Substitutions in a minibinder against a bacterial thioesterase

The target is a thioesterase from a Chloroflexota bacterium: MAKPLDPGMSVEETIETRPGMGVKHVGPVEMLSTPSMIGMMEGVCLKVLQQSLEGSITSVGYHVDVKHLAPHPVGKPVRVKSTFVNSDGRRYTFQVQAYSGEVKIGEGTHTRVAVDPSKFRQRPPGS

The starting binder has 76 residues: QLSDALSKPGTRVIFELSDDILYFDPDDPNAKVPYSIEVFDKNGNKVAEVRGKLTKDEILNTDEFPREELRRLAQQ

The two are predicted to dock like this:
Amino acid sequence: MAKPLDPGMSVEETIETRPGMGVKHVGPVEMLSTPSMIGMMEGVCLKVLQQSLEGSITSVGYHVDVKHLAPHPVGKPVRVKSTFVNSDGRRYTFQVQAYSGEVKIGEGTHTRVAVDPSKFRQRPPGS
Amino acid sequence: QLSDALSKPGTRVIFELSDDILYFDPDDPNAKVPYSIEVFDKNGNKVAEVRGKLTKDEILNTDEFPREELRRLAQQ
């Protein structure tokens, strides 16, 4: 049985950024892209949720509502905070923030839905 | 347009996946699940919208689904 997450629990992870995670738009420094920032936020939420789910159950991204607030140079670490808000037992909602040093570069919400991949492989009737 | 909006700060991104992800259809195991991405500027104006669809297998086997799809669209 999966253990419920406690509302308000939070995890923070420092994530290195690497070439390819940004765009060199106006200068020699690659700046972190919006998709890469959202991907880091999703990844932290995934790790937190996976610890709570039974081993065969996974999750997929269901909803994202994120503001990209400030630039970040690729090659410097990003600090991502994920806070569990609530769940209906299948959908799990997190509040997320990302920081470049002390500067908030993104914030919003992310919801994941738990899925059982074995049910995607059930044989069709009449086979 | 979408690639420009996703390459810089000052935006809000909303991604939604259809509830079809919750249900298996035994008569169509390759049914596609719709999703949408909307991007708003700092003034709240929608500056881009994309709709797509993928099979459940494609979504499940891409545990980076929303981020990788967003990254792909930002490079168009």

The binder's first strand pairs with the target strand running from Tyr62 to His68. Binder helices rest on either side, against the target's Thr34 to Glu42 and the patch around its Arg90, Val113 and Phe120. Every structure and effect described here is computed, not measured. All substitutions are in the binder, each mutant built on the current lead, initially the starting sequence.

1. Does Ile21Leu + Asn45Lys damage the interface? Result: No, predicted binding holds. Ile21 only grazes the target's Val60, Val113, Val115 and Phe120, while leucine settles against Val113 to no evident advantage. Loop position 45 makes no lasting contact either way. Neither is kept.

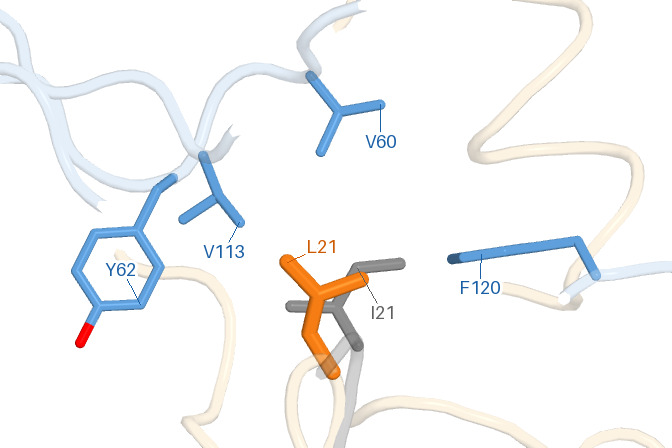
Ile21Leu near the target's Val60, Tyr62, Val113 and Phe120, with the old side chain gray, the new one orange and target residues blue. Each close-up shows one of several predicted models, with close polar atoms joined by dashes; some don't hold up in repeat predictions, and the text doesn't count them.

2. Could Arg67Ser weaken the interaction? Result: Unlikely; it is predicted to strengthen it. Arg67, in the fourth helix, lies against the target's Gly39. Serine instead touches Ile38 and hydrogen-bonds to Glu42 through both backbone and side chain, suggesting that a small polar residue fits this helix contact better. This mutant becomes the current lead.

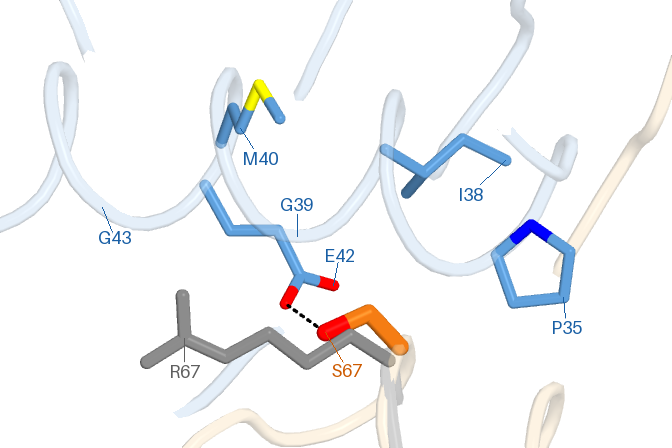
Arg67Ser beside the target's Pro35, Ile38, Gly39 and Glu42.

3. Should Leu22Phe + Asp25Asn go into affinity maturation? Result: Optional; modelled binding seems unaffected. Leu22, in the second helix, contacts the target's Arg90 and Val113. Phenylalanine also reaches Tyr62 and Arg91 but gives up a backbone hydrogen bond to Arg90, perhaps an even trade. Loop position 25 stays clear of the target. The lead stands.

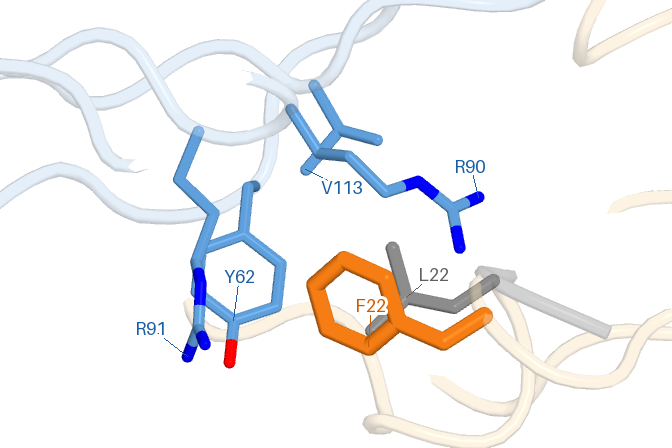
Leu22Phe among the target's Tyr62, Arg90, Arg91 and Val113.

4. Does Lys8Leu + Ser18Tyr hold the target more tightly? Result: Seemingly not; its predicted grip loosens. Both loop positions are marginal: Lys8 brushes the target's His25, Thr34 and His68, leucine only Val26, and tyrosine loses Ser18's faint contact with Tyr62. Nearby, binder Ser7 and Asp19 lose hydrogen bonds to the target's His25 and Tyr62, and Pro9 leaves His68. Disturbed neighbors may explain the loss, but neither substitution can be singled out. Both are dropped.

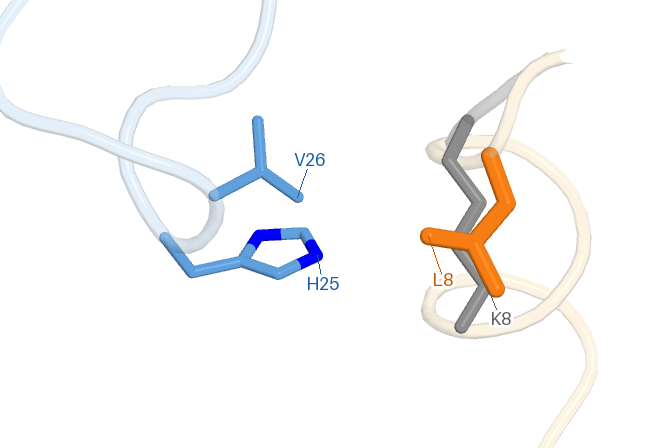
Lys8Leu near the target's His25 and Val26.

5. Would Thr11Met harm the interface? Result: No, computed binding is maintained. This strand position hydrogen-bonds to the target's His68 backbone to backbone, which methionine does just as threonine did. The lead keeps Thr11.

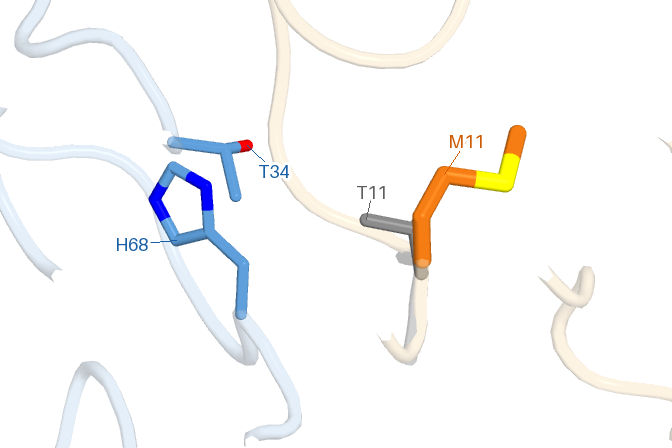
Thr11Met with the target's Thr34 and His68.

6. Might Ser3Arg weaken the interaction? Result: Unlikely; it is expected to stay similar. Neither residue at this first-helix position engages the target steadily, so the added charge appears to have no partner. Ser3 stays.

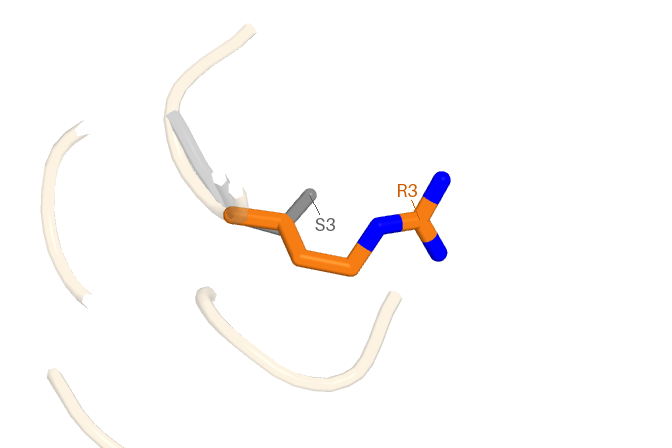
Ser3Arg, with no target residue close enough to draw.

7. Is Tyr23Gly worth including in affinity maturation? Result: Optional; predicted binding is about the same. Tyr23 sits in the second helix without stable target contact, so removing its ring seems to cost the interface nothing. The lead is unchanged.

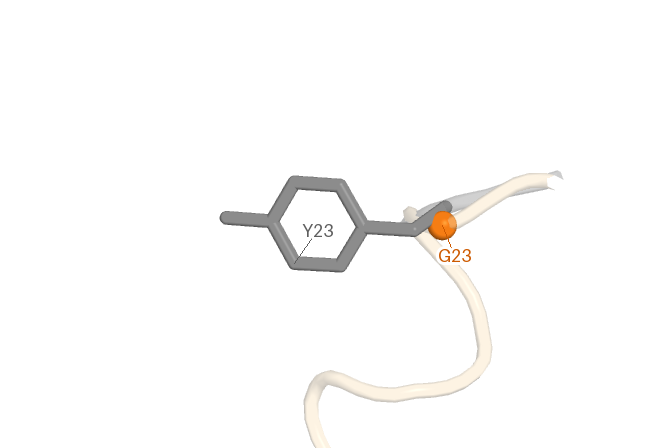
Tyr23Gly, with no target residue near enough to show.

8. Does the Glu16Arg mutant grip more tightly? Result: Seemingly not; its modelled hold is similar. Glu16, on the pairing strand, rests against the target's His63, whereas arginine only skims Tyr62 and His63. Binder Phe15, Phe24 and Pro26 pick up contacts that may compensate. Glu16 is retained.

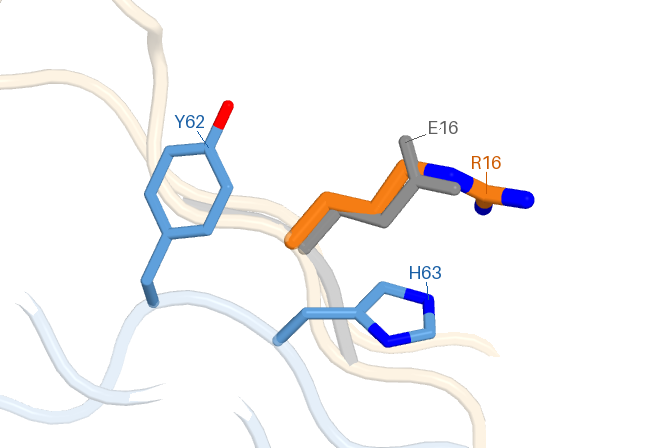
Glu16Arg beside the target's Tyr62 and His63.

9. Is Phe24Arg damaging to the interface? Result: No, binding is predicted to hold. In the current lead, this loop phenylalanine touches the target's Gln122, and arginine finds no steady partner. That peripheral contact appears dispensable. The substitution is not adopted.

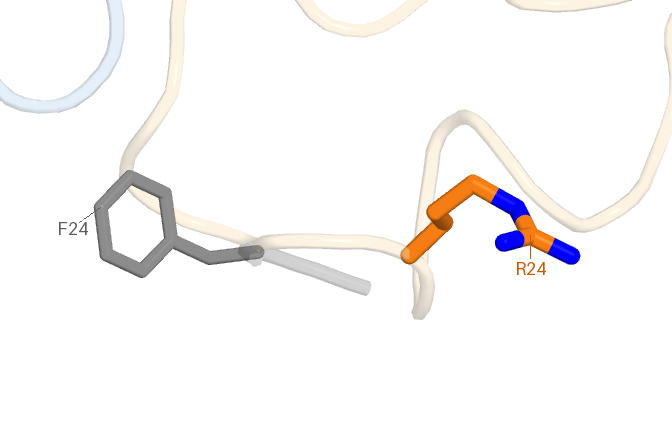
Phe24Arg, with the old binder laid onto the new pose and no target residue within drawing range.

10. Could Pro9Thr undermine the interaction? Result: Unlikely; the computed interaction stays similar. Threonine meets the same target residues as proline, His68, Ala70 and Pro71, so this loop apparently does not need the rigid ring. Pro9 remains.

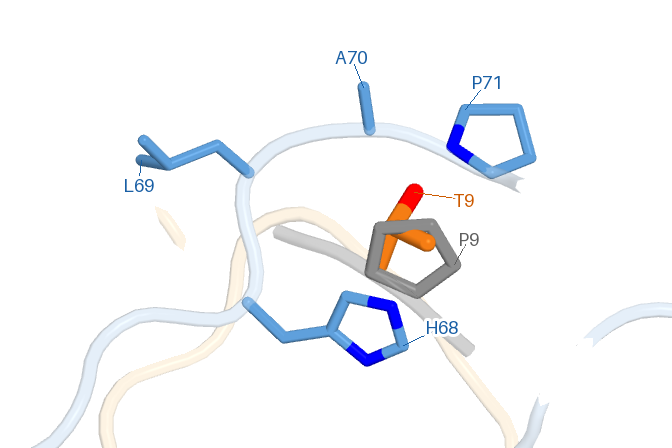
Pro9Thr against the target's His68, Leu69, Ala70 and Pro71.

11. Should Leu22Phe + Pro66Leu enter affinity maturation? Result: Yes; the pair is predicted to boost binding. Phe22 again trades the backbone bond to the target's Arg90 for added packing with Tyr62 and Arg91. Leu66 keeps proline's contact with the target's Val64 and drops the one with Glu42, while neighboring binder Ser67 leaves Ile38. Leucine may suit the fourth helix better and offer Val64 a good hydrophobic partner. Mutant 3 showed no gain with Phe22, which points tentatively to Leu66. Both join the current lead.

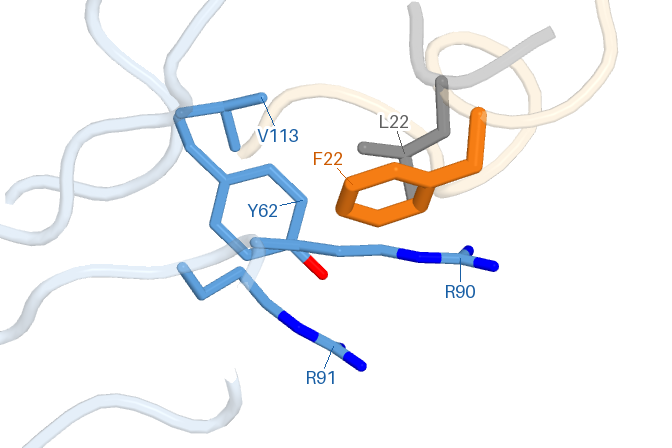
Leu22Phe with the target's Tyr62, Arg90, Arg91 and Val113.

12. Does Ile59Val tighten the hold on the target? Result: Seemingly not; the predicted hold is much the same. Ile59, in the third helix, spans the target's Val60 and Phe120. The shorter valine reaches only Phe120, which appears sufficient. The lead keeps Ile59.

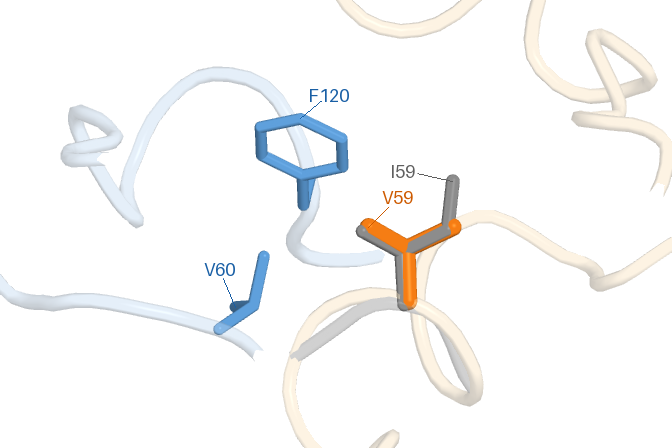
Ile59Val near the target's Val60 and Phe120.

13. Would Lys8Arg + Ile59Ala hurt the interface? Result: No, modelled binding holds. Lys8 barely reaches the target's His68, while arginine lies against His25. Alanine, like valine, keeps Phe120 and loses Val60. Elsewhere, binder Tyr23 gains a hydrogen bond to the target's Arg90, while Phe15 and Phe22 lose packing on His63 and Tyr62, so gains and losses may cancel. Neither is carried forward.

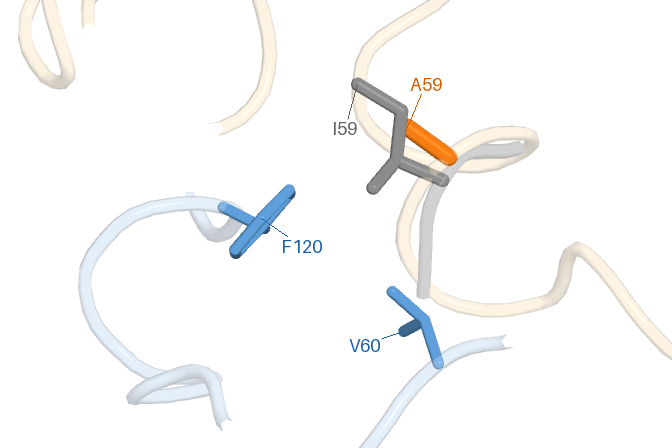
Ile59Ala near the target's Val60 and Phe120.

14. Might Leu60Val weaken the interaction? Result: Unlikely; little change is predicted. Leu60, also in the third helix, touches the target's Pro117 and Phe120. Valine retains only Phe120, suggesting that Pro117 adds little. Leu60 stays.

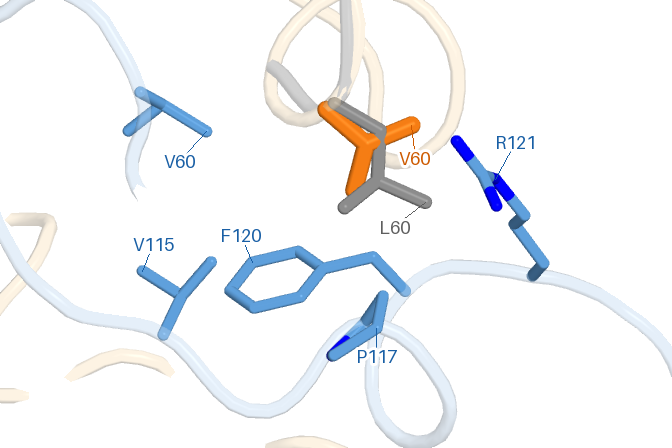
Leu60Val among the target's Val60, Val115, Pro117, Phe120 and Arg121.

15. Does Phe22Leu belong in affinity maturation? Result: Optional; computed binding seems unaffected. Leucine loses the target's Tyr62, keeps Arg90, Arg91 and Val113, and restores the backbone bond to Arg90. Since Leu66 is still present, this reversal supports Pro66Leu as the main source of mutant 11's gain. The lead keeps Phe22.

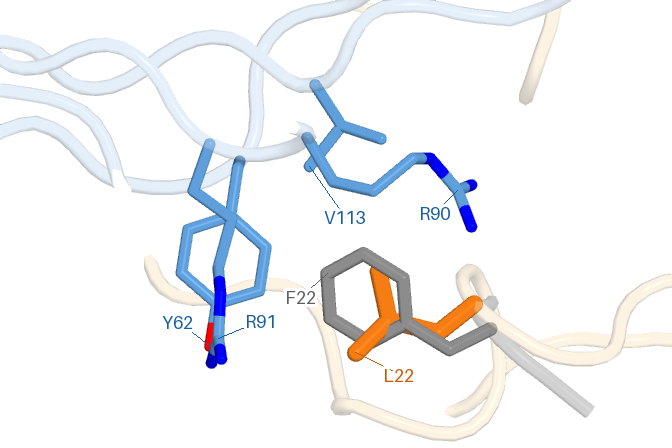
Phe22Leu among the target's Tyr62, Arg90, Arg91 and Val113.

16. Does Ser18Gln + Phe24Val cling more tightly? Result: Seemingly not; its expected grip is similar. Glutamine grazes the target's Tyr62 as serine did, and valine takes over phenylalanine's contact with Phe120. Binder Ile21 slips off Phe120 without apparent cost. The lead is unchanged.

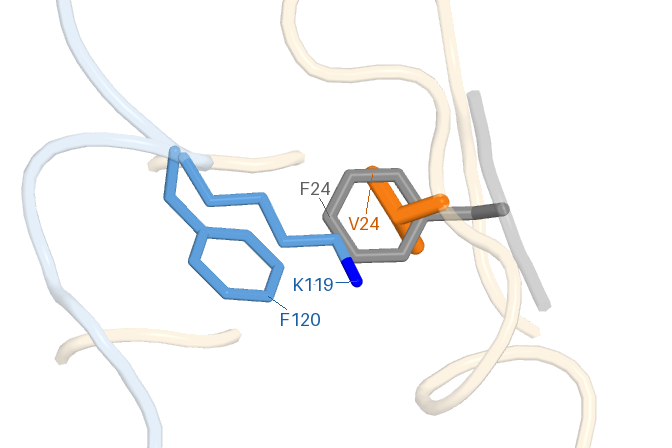
Phe24Val beside the target's Lys119 and Phe120.

17. Does Phe22Gly + Tyr23Leu damage the interface? Result: Yes, predicted binding suffers. Phe22 packs with the target's Tyr62, Arg90, Arg91 and Val113, whereas glycine scarcely reaches Arg90. Binder Phe15 also leaves the target's His63. Position 23 has no steady contact before or after and tolerated glycine earlier, so the missing side chain at 22 is the likelier cause, though it is not tested alone. Both are discarded.

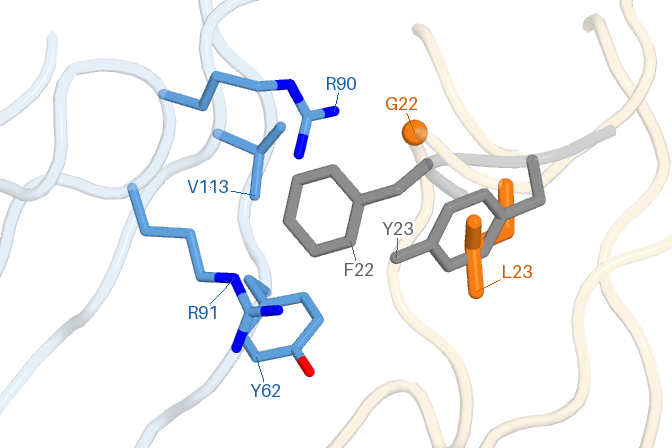
Phe22Gly + Tyr23Leu with the target's Tyr62, Arg90, Arg91 and Val113.

18. Could Phe22Leu + Pro26Asp weaken the interaction? Result: Unlikely; the prediction stays similar. Leucine again gives up the target's Tyr62 and regains the backbone bond to Arg90. In the following loop, aspartate touches the target's Lys119 as proline did, with no salt bridge despite the opposite charges. Neither is kept.

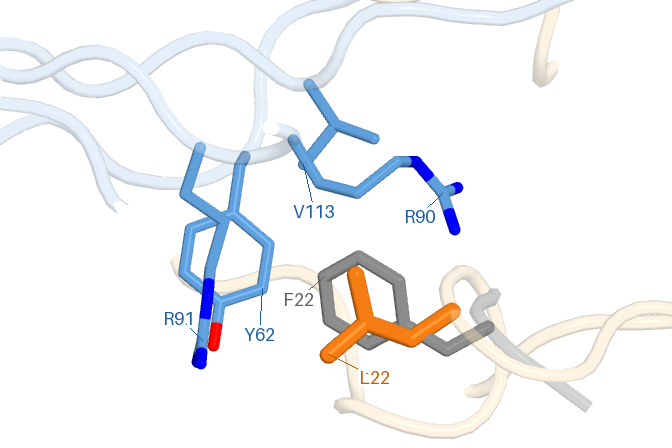
Phe22Leu beside the target's Tyr62, Arg90, Arg91 and Val113.

The best design overall is mutant 11, which carries Leu22Phe + Pro66Leu + Arg67Ser and is predicted to bind better than the start, with a confidently modelled interface: QLSDALSKPGTRVIFELSDDIFYFDPDDPNAKVPYSIEVFDKNGNKVAEVRGKLTKDEILNTDEFLSEELRRLAQQ

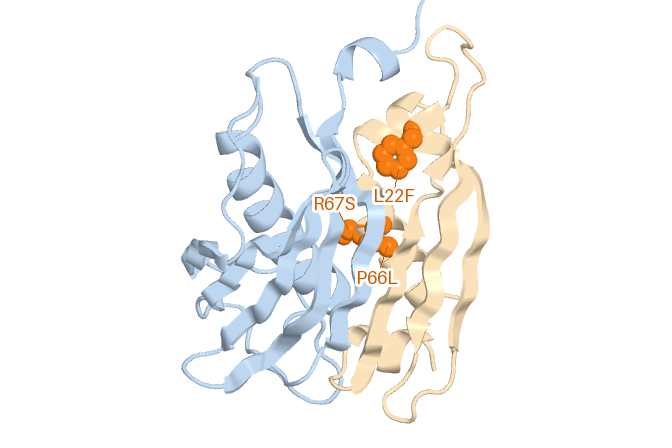
The final complex, with the target pale blue, the binder pale orange and the side chains that differ from the start as orange spheres.

What does this target want from a binder? The predictions favor a strand, binder Gly10 to Leu17, that pairs with the backbone of the target's His68, Val66, Val64 and Tyr62. Hydrophobic Val13, Phe15 and Leu17 pack along it, and Arg12 forms a salt bridge with the target's Asp65, although none of these four is varied here.

Beside the strand, the predictions favor leucine over proline at binder position 66, facing the target's Val64, and serine over arginine at 67, even though serine's bonds to Glu42 are not evident in the final model. Position 22 appears to need a sizeable hydrophobic side chain, leucine or phenylalanine, against the target's Arg90 and Val113. Positions 59 and 60 each accept a smaller hydrophobic residue that still touches the target's Phe120, and positions 3, 9, 11, 16 and 24 tolerate the replacements tried. The combinations to avoid, on these predictions, are Phe22Gly + Tyr23Leu, which strips the packing at 22, and Lys8Leu + Ser18Tyr, which alters the loops at both ends of the strand.